Changing a minibinder against SlyD from Thiohalophilus

The target is the FKBP-type peptidyl-prolyl cis-trans isomerase SlyD from Thiohalophilus.

Target sequence: MAEERVEKNRIVTFVYTITDESGEVLEQSDIPHDYVHDQDERMFPKVIRALEGHQVGDVVKVTLTPEEGFGQYDPGLTFSDALKNVPREYQRLGAEATFQDAAGESVTMRVSRIEDGRIEFDGNPPFVGKTVVFIINIIGIRDASGQGSGTGQPVGDPAQKRTLN

Starting binder: NILEFLRRLLENIRAQIEQLRREREEEEDDDDDDEEEEQMENFLRAMANFLERLIEKYASGDGGGFDLYWMFRRRR

This is the structural model for those sequences.
């Protein structure tokens, strides 16, 4: 029984929930996400380490302090201006302004405060300053080498199974 | 590299400011009291100033543990 396990260079498919320390749900995604283990910069290192050696069907809980995860609030990642100096499309709480470089890479700022004729744009990550708990449900593991059946078809490929090659 | 990205972003913001200025100069009257154009230019200048502060911060090493690329991951 060669169970596929999370290891370097395998593609891991998962869904997740993020809660605070009290268990209150902050974010939940039931849309599957893929990453290549040990190669994907989008994943927190502690989460990557916690997933190592797990298999499909495992539920992995990992707690991240602000330092390990979304960071402490940094007022240097904000800027403010007089409300009248800002285009009307951004003059509401939660409005997002996206700025791109010539290569199409971008950053998004969110309006976090409108008060006393002033507006603040905030680039801090979501859940900044919070200790959070990631609850990760592993639903697929497959080899990144292009052999699609290495993980028992975690990509949902029943037609490929019917060909039995 | 985050510093290289911030610099490219700042350059693009500055180019947008310059483009707005050129468009104003090319209009005959150029009494450009379009409040929206002024607001956009002011906004881009505020963003440029912000990026300048970030670049100085990260060039000095002060931003080492804090990870700005999370801003990119949460754009949805």

Every structure and outcome here comes from computation, so the comparisons reflect predictions and not measured affinities.

The first step changes the starting binder by F43I, R73L and R75S, and the variant is predicted to bind more weakly. In helix 2, the binder's F43 lies among the target's F79, P87, Y90, A97, F99 and F121. The smaller isoleucine misses F79 and F99, which may explain the decline. In helix 3, L73 removes a positive charge near the target's R42 but makes little contact, and position 75 stays unengaged. The starting binder remains the parent sequence.

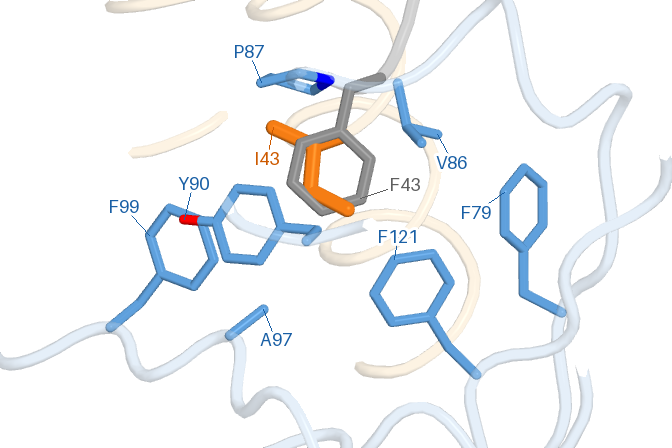
F43I is shown with the old side chain in gray, the new one in orange and target residues, including F79, Y90 and F99, in blue. Each close-up shows one of several predicted models, with close polar atoms joined by dashes; the text follows the consensus of the predictions, so the two can differ.

With R8D, M40I and F50Y, the binder underperforms badly in silico, and the changes are dropped. No reliable pose emerges, so only the old contacts offer clues. R8, in helix 1, forms salt bridges with the target's D101 and E105, which would tend to repel an aspartate. In helix 2, M40 rests on the target's P87, and F50 on its L77, T78, F79 and M109, a largely nonpolar patch where a hydroxyl could be costly.

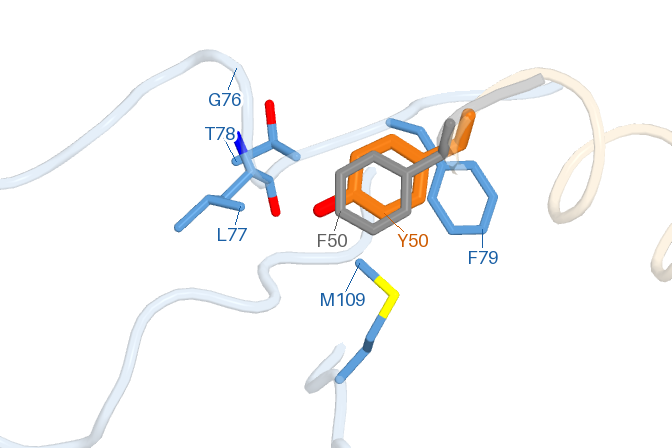
F50Y is shown beside the target's L77, T78, F79 and M109.

R8G, L9I and M71L leave predicted binding about the same, and the parent sequence stays. Glycine gives up the salt bridges of R8, while I9 keeps the helix 1 contacts with the target's F99, Q100 and V107 and adds D101. In helix 3, L71 loses the hold that methionine has on the target's V107, M109 and G123. Neither the salt bridges nor this methionine packing appears essential.

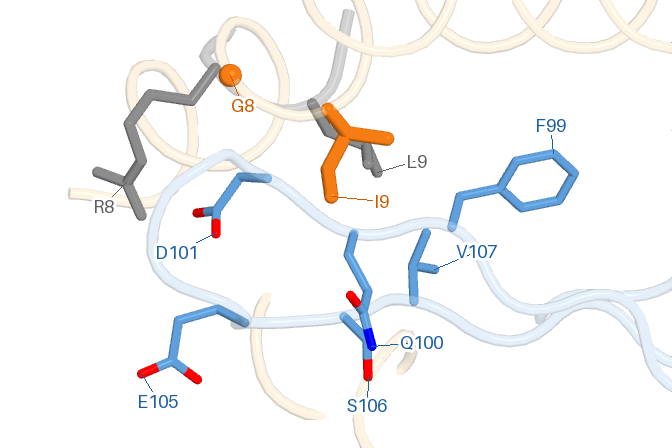
L9I and R8G are shown near the target's F99, Q100, D101 and E105.

Next come F50M, Y69E and R75K, which are predicted to bind much more weakly and are set aside. The complex cannot be modelled with confidence. Methionine takes away the flat ring that covers the target's L77 and F79. Glutamate replaces a helix 3 tyrosine that hydrogen-bonds to the backbone of the target's E41, potentially bringing like charges together. Either seems a likelier cause than the conservative change at the unengaged position 75.

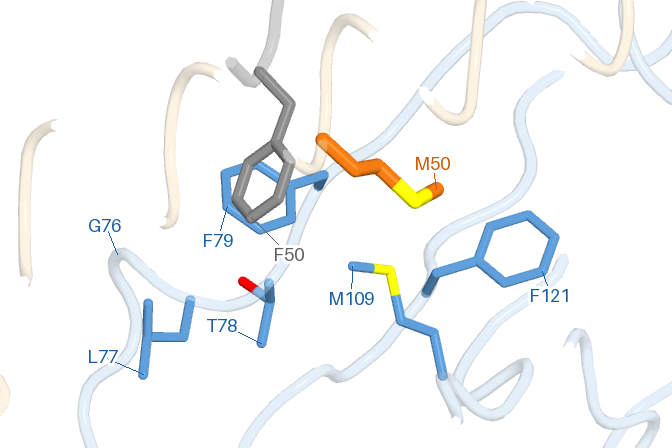
F50M is shown with the target's L77, T78, F79 and M109.

The combination F43I, A46Y and M47A, all in helix 2, performs on a par with the parent sequence in silico and is not adopted. I43 now misses the target's F79 and A97, and A47 keeps F99 but loses F79 and M109. Y46, however, extends beyond alanine's contact with F79 to the target's M109 and F121, and hydrogen-bonds to its D81. The added ring may make up for the bulk removed nearby.

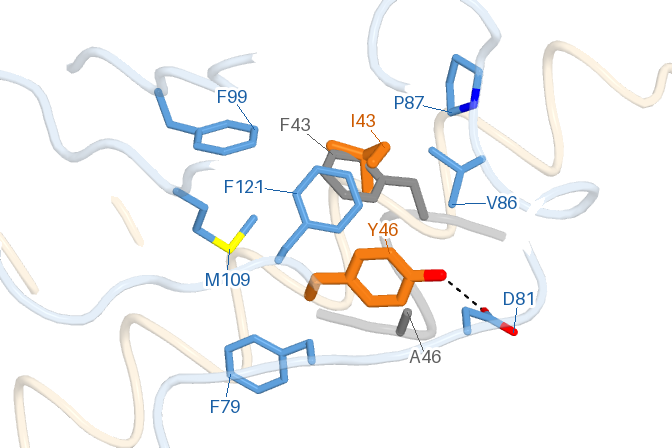
F43I and A46Y are shown among the target's F79, D81, M109 and F121.

A variant carrying F5M, M47W and R75T underperforms by a wide margin in silico and is discarded. In helix 1, F5 spans the target's D101, E105, S106 and V107, whereas methionine reaches only E105. W47 adds the target's A97 and V107 to methionine's partners, but the pose shifts and the binder's Q39 and M40 leave the target's P87. T75 makes no lasting contact. The bulky tryptophan may displace helix 2, although the loss at position 5 could matter as much.

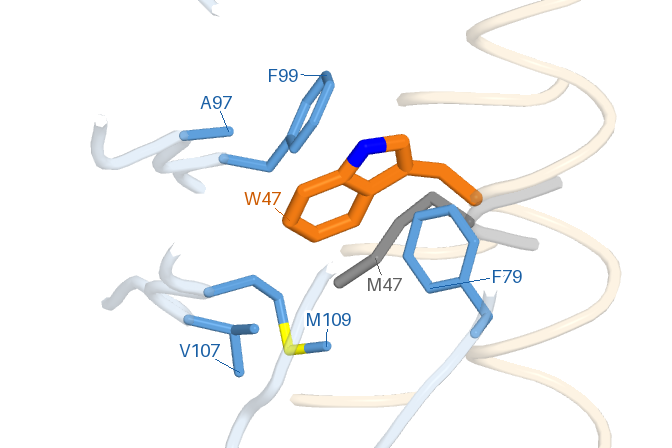
M47W is shown against the target's F79, A97, F99, V107 and M109.

N12T, Y69W and R75L yield a binder that is predicted to bind more tightly, and it becomes the parent sequence. In helix 1, T12 still touches the target's D101 but loses asparagine's hydrogen bond to the backbone of Q100. W69 trades the bond to the target's E41 for packing on its F70, P125 and P126, ring-shaped side chains that suit an indole. L75 settles against the target's F14, Y35, R42 and M43, where arginine has no stable partner. The pose shifts, bringing the binder's L68 onto the target's F44 and moving its F72 from V107 to a largely aromatic site. Better nonpolar burial of helix 3 is a plausible explanation, though no single change can be credited.

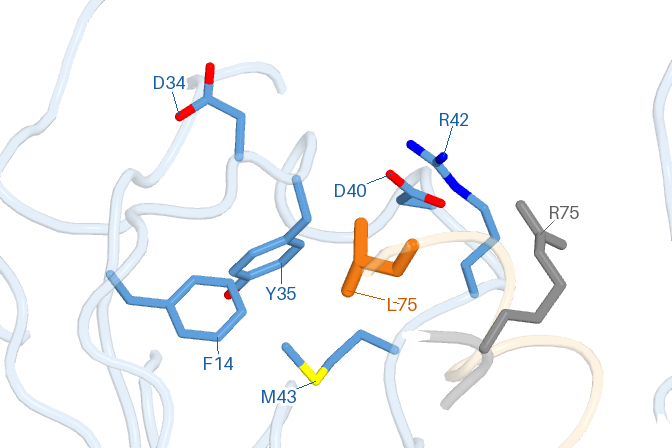
R75L is shown near the target's F14, Y35, R42 and M43, with the old binder overlaid on the new pose.

Against this new parent sequence, F43Y, F50M and R76D are predicted to bind far more weakly, with no dependable pose, and are not kept. Tyrosine adds a hydroxyl to the hydrophobic site at position 43, and methionine again removes the ring at 50. The binder's terminal R76 hydrogen-bonds to the target's Y16, packs on H33 and forms a salt bridge with E27, a pairing that aspartate would make repulsive. Any of these could contribute.

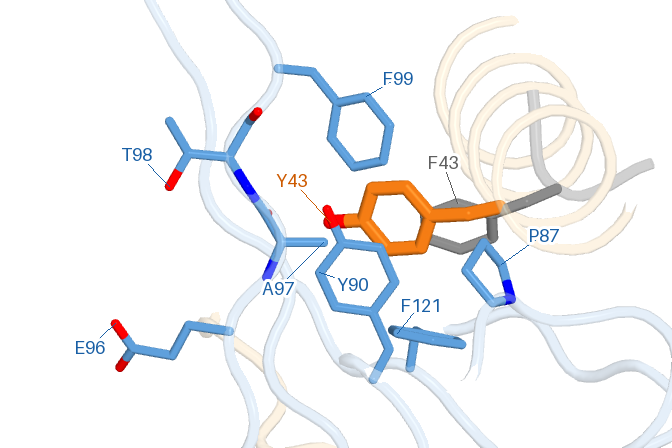
F43Y is shown near the target's P87, Y90, F99 and F121, with the variant overlaid on the earlier design's pose.

After A46Q, F72M and R73M, the binder underperforms in silico, so the parent sequence stands. F72 packs on the target's Y16, M43, F44 and F134 and shares a backbone hydrogen bond with its R42. Methionine retains none of this, suggesting that the site favors a rigid aromatic ring. M73 loses arginine's bond to the backbone of the target's S106, and the binder's W69 slips off the target's F70 and P126. Q46 adds contact with the target's D81, apparently too little to compensate.

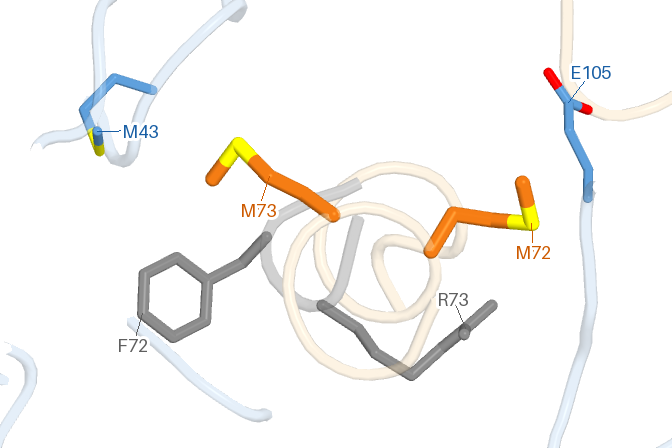
F72M and R73M are shown near the target's M43 and E105, with the old binder overlaid on the new pose.

Weaker binding is also predicted for R53F, L68I and L75Q, which go no further. In helix 2, R53 donates hydrogen bonds to the backbone of the target's G76 and T78, while phenylalanine can only rest on G76. I68, branched close to the backbone, loses leucine's packing on the target's F44 and P45. Polar Q75 leaves the patch around the target's F14 and M43. Each change removes an interaction, so the cost may be shared.

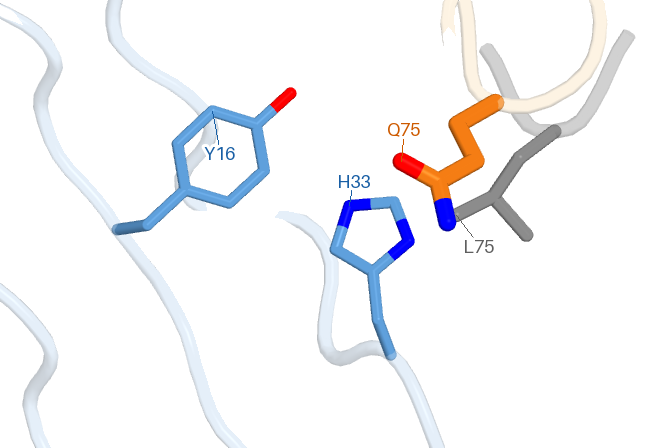
L75Q is shown near the target's Y16 and H33, with the old binder overlaid on the new pose.

The step to M40L, F43V and F72G underperforms sharply in silico and is rejected. L40 only grazes the target's P87. V43 touches the target's V86, P87, Y90 and F99 but falls short of F79, A97 and F121, and G72 has no side chain to fill the site around the target's F44. Stripping aromatic rings from helices 2 and 3 together probably accounts for much of the drop.

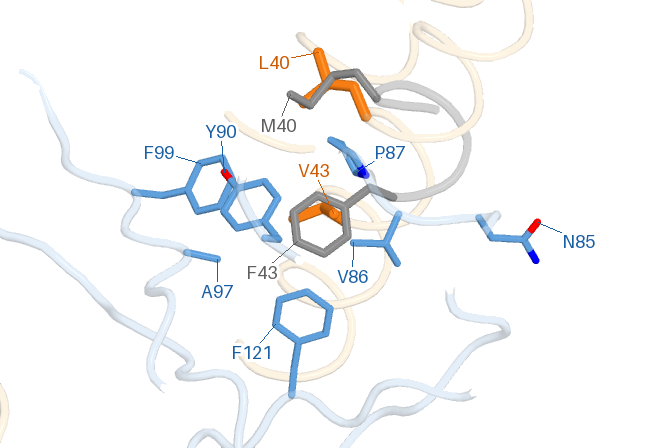
F43V and M40L are shown with the target's P87, Y90, F99 and F121.

With F5W, R53E and L68K, the design is predicted to bind more weakly, and the parent sequence is retained. W5 reaches only the target's E105, as methionine does, so extra size does not reproduce phenylalanine's fit. E53 cannot donate hydrogen bonds to the target's backbone and loses contact. K68 keeps the target's F44 but not P45. New polar contacts from the binder's residues 73 to 75 apparently fail to offset these losses.

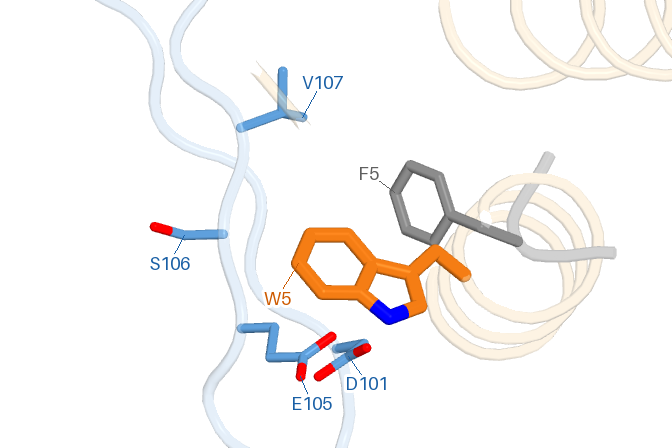
F5W is shown beside the target's D101, E105, S106 and V107.

L9F, Q39R and L44A bring a large fall in predicted binding and are abandoned. F9 adds contact with the target's V107, but the pose shifts and the binder's F5 loses the target's D101 and S106. In helix 2, R39 keeps glutamine's bond to the backbone of the target's K84 and touches more of that region, yet places its positive charge near the target's R88. A44 loses only a marginal contact with the target's F99. Crowding and charge repulsion are reasonable suspects.

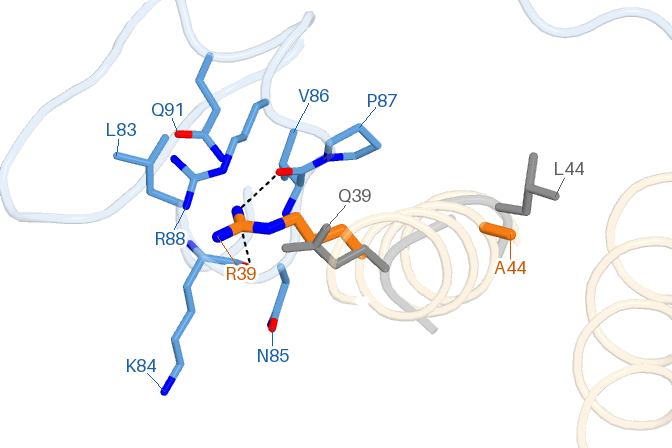
Q39R and L44A are shown with the target's K84, N85, P87 and R88.

The helix 3 changes G65P, D67E and M71N outperform the parent sequence in silico and are carried forward. P65 packs on the target's F70 and G71, which glycine only brushes, and its rigidity may steady the start of the helix. Position 67 remains out of contact, and N71 touches the target's E41 and R42 just as methionine does. The binder's W70 and R74 gain hydrogen bonds to the target's S106 backbone and R42 respectively, while its R76 loses the salt bridge with the target's E27. Proline offers the most direct explanation, but it is not tested alone.

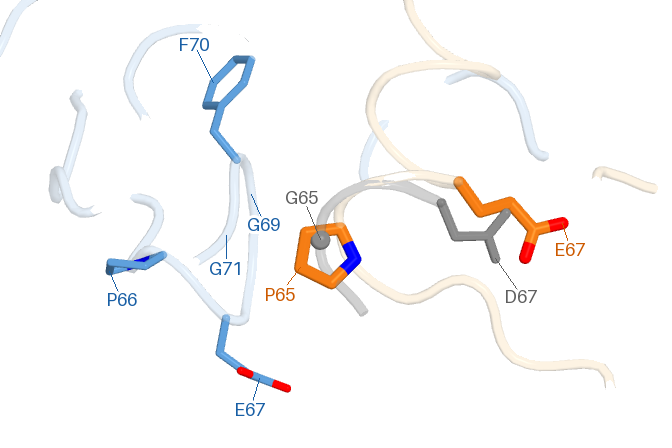
G65P and D67E are shown near the target's G69, F70 and G71.

Applied to that parent sequence, R8F, M40Q and N71G are predicted to bind much more weakly and are not retained. No trustworthy pose is available. Phenylalanine cannot form the salt bridge between R8 and the target's D101, although the earlier R8G variant tolerates that loss. Glutamine puts a polar group where M40 meets the target's P87, and glycine may loosen helix 3 beside the target's E41 and R42. The old contacts do not single out a cause.

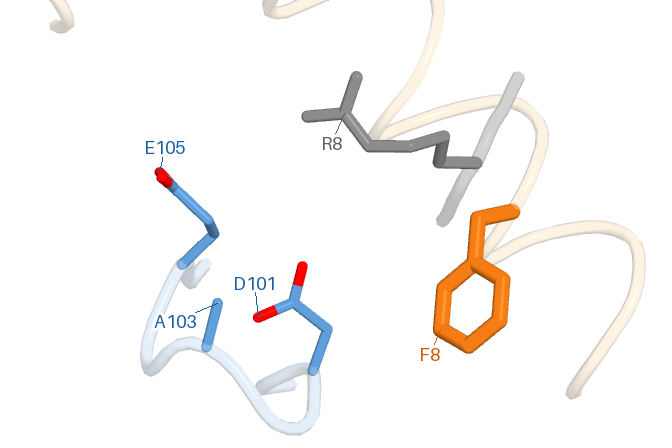
R8F is shown near the target's D101, A103 and E105.

The best design overall carries N12T, G65P, D67E, Y69W, M71N and R75L. It is predicted to bind more tightly than the starting binder, with a confidently modelled interface.

Final binder: NILEFLRRLLETIRAQIEQLRREREEEEDDDDDDEEEEQMENFLRAMANFLERLIEKYASGDGGPFELWWNFRRLR

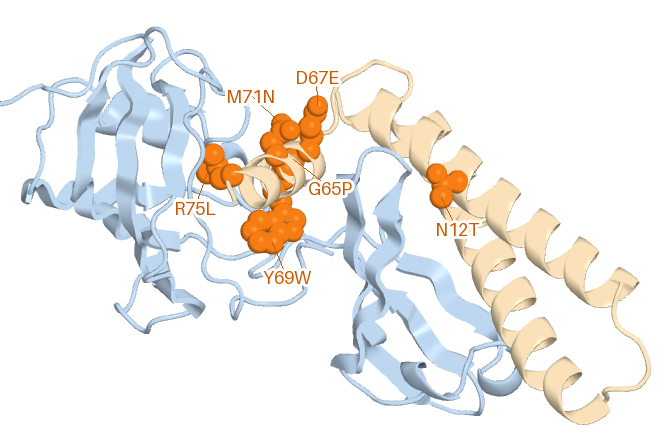
The final complex is shown with the target in pale blue, the binder in pale orange and the side chains that differ from the start as orange spheres.

The predictions favor a binder that covers the target's nonpolar patches with closely fitting side chains, although grouped changes make each individual preference an inference. In helix 2, they favor phenylalanine at 43 for the site around the target's Y90, F99 and F121, phenylalanine at 50 over its L77 and F79, and methionines at 40 and 47. Less bulk at 43 and 47 appears tolerable alongside tyrosine at 46. At the edges, neutral Q39 and the hydrogen-bond donor R53 suit the target's exposed backbone. Helix 1 does best with F5 along the target's D101 to V107 and an aliphatic residue at 9.

In helix 3, where most of the retained changes lie, the predictions favor P65 and W69 against the target's F70, L68 on its F44 and P45, F72 among its Y16, F44 and F134, and L75 by its M43. They disfavor removing the ring at 72, adding hydroxyls at 43 or 50, and enlarging 5, 9 or 47 to bigger aromatics. They also weigh against like charges facing each other, whether a positive residue near the target's R88 or a negative one near its E27, E41 or D101.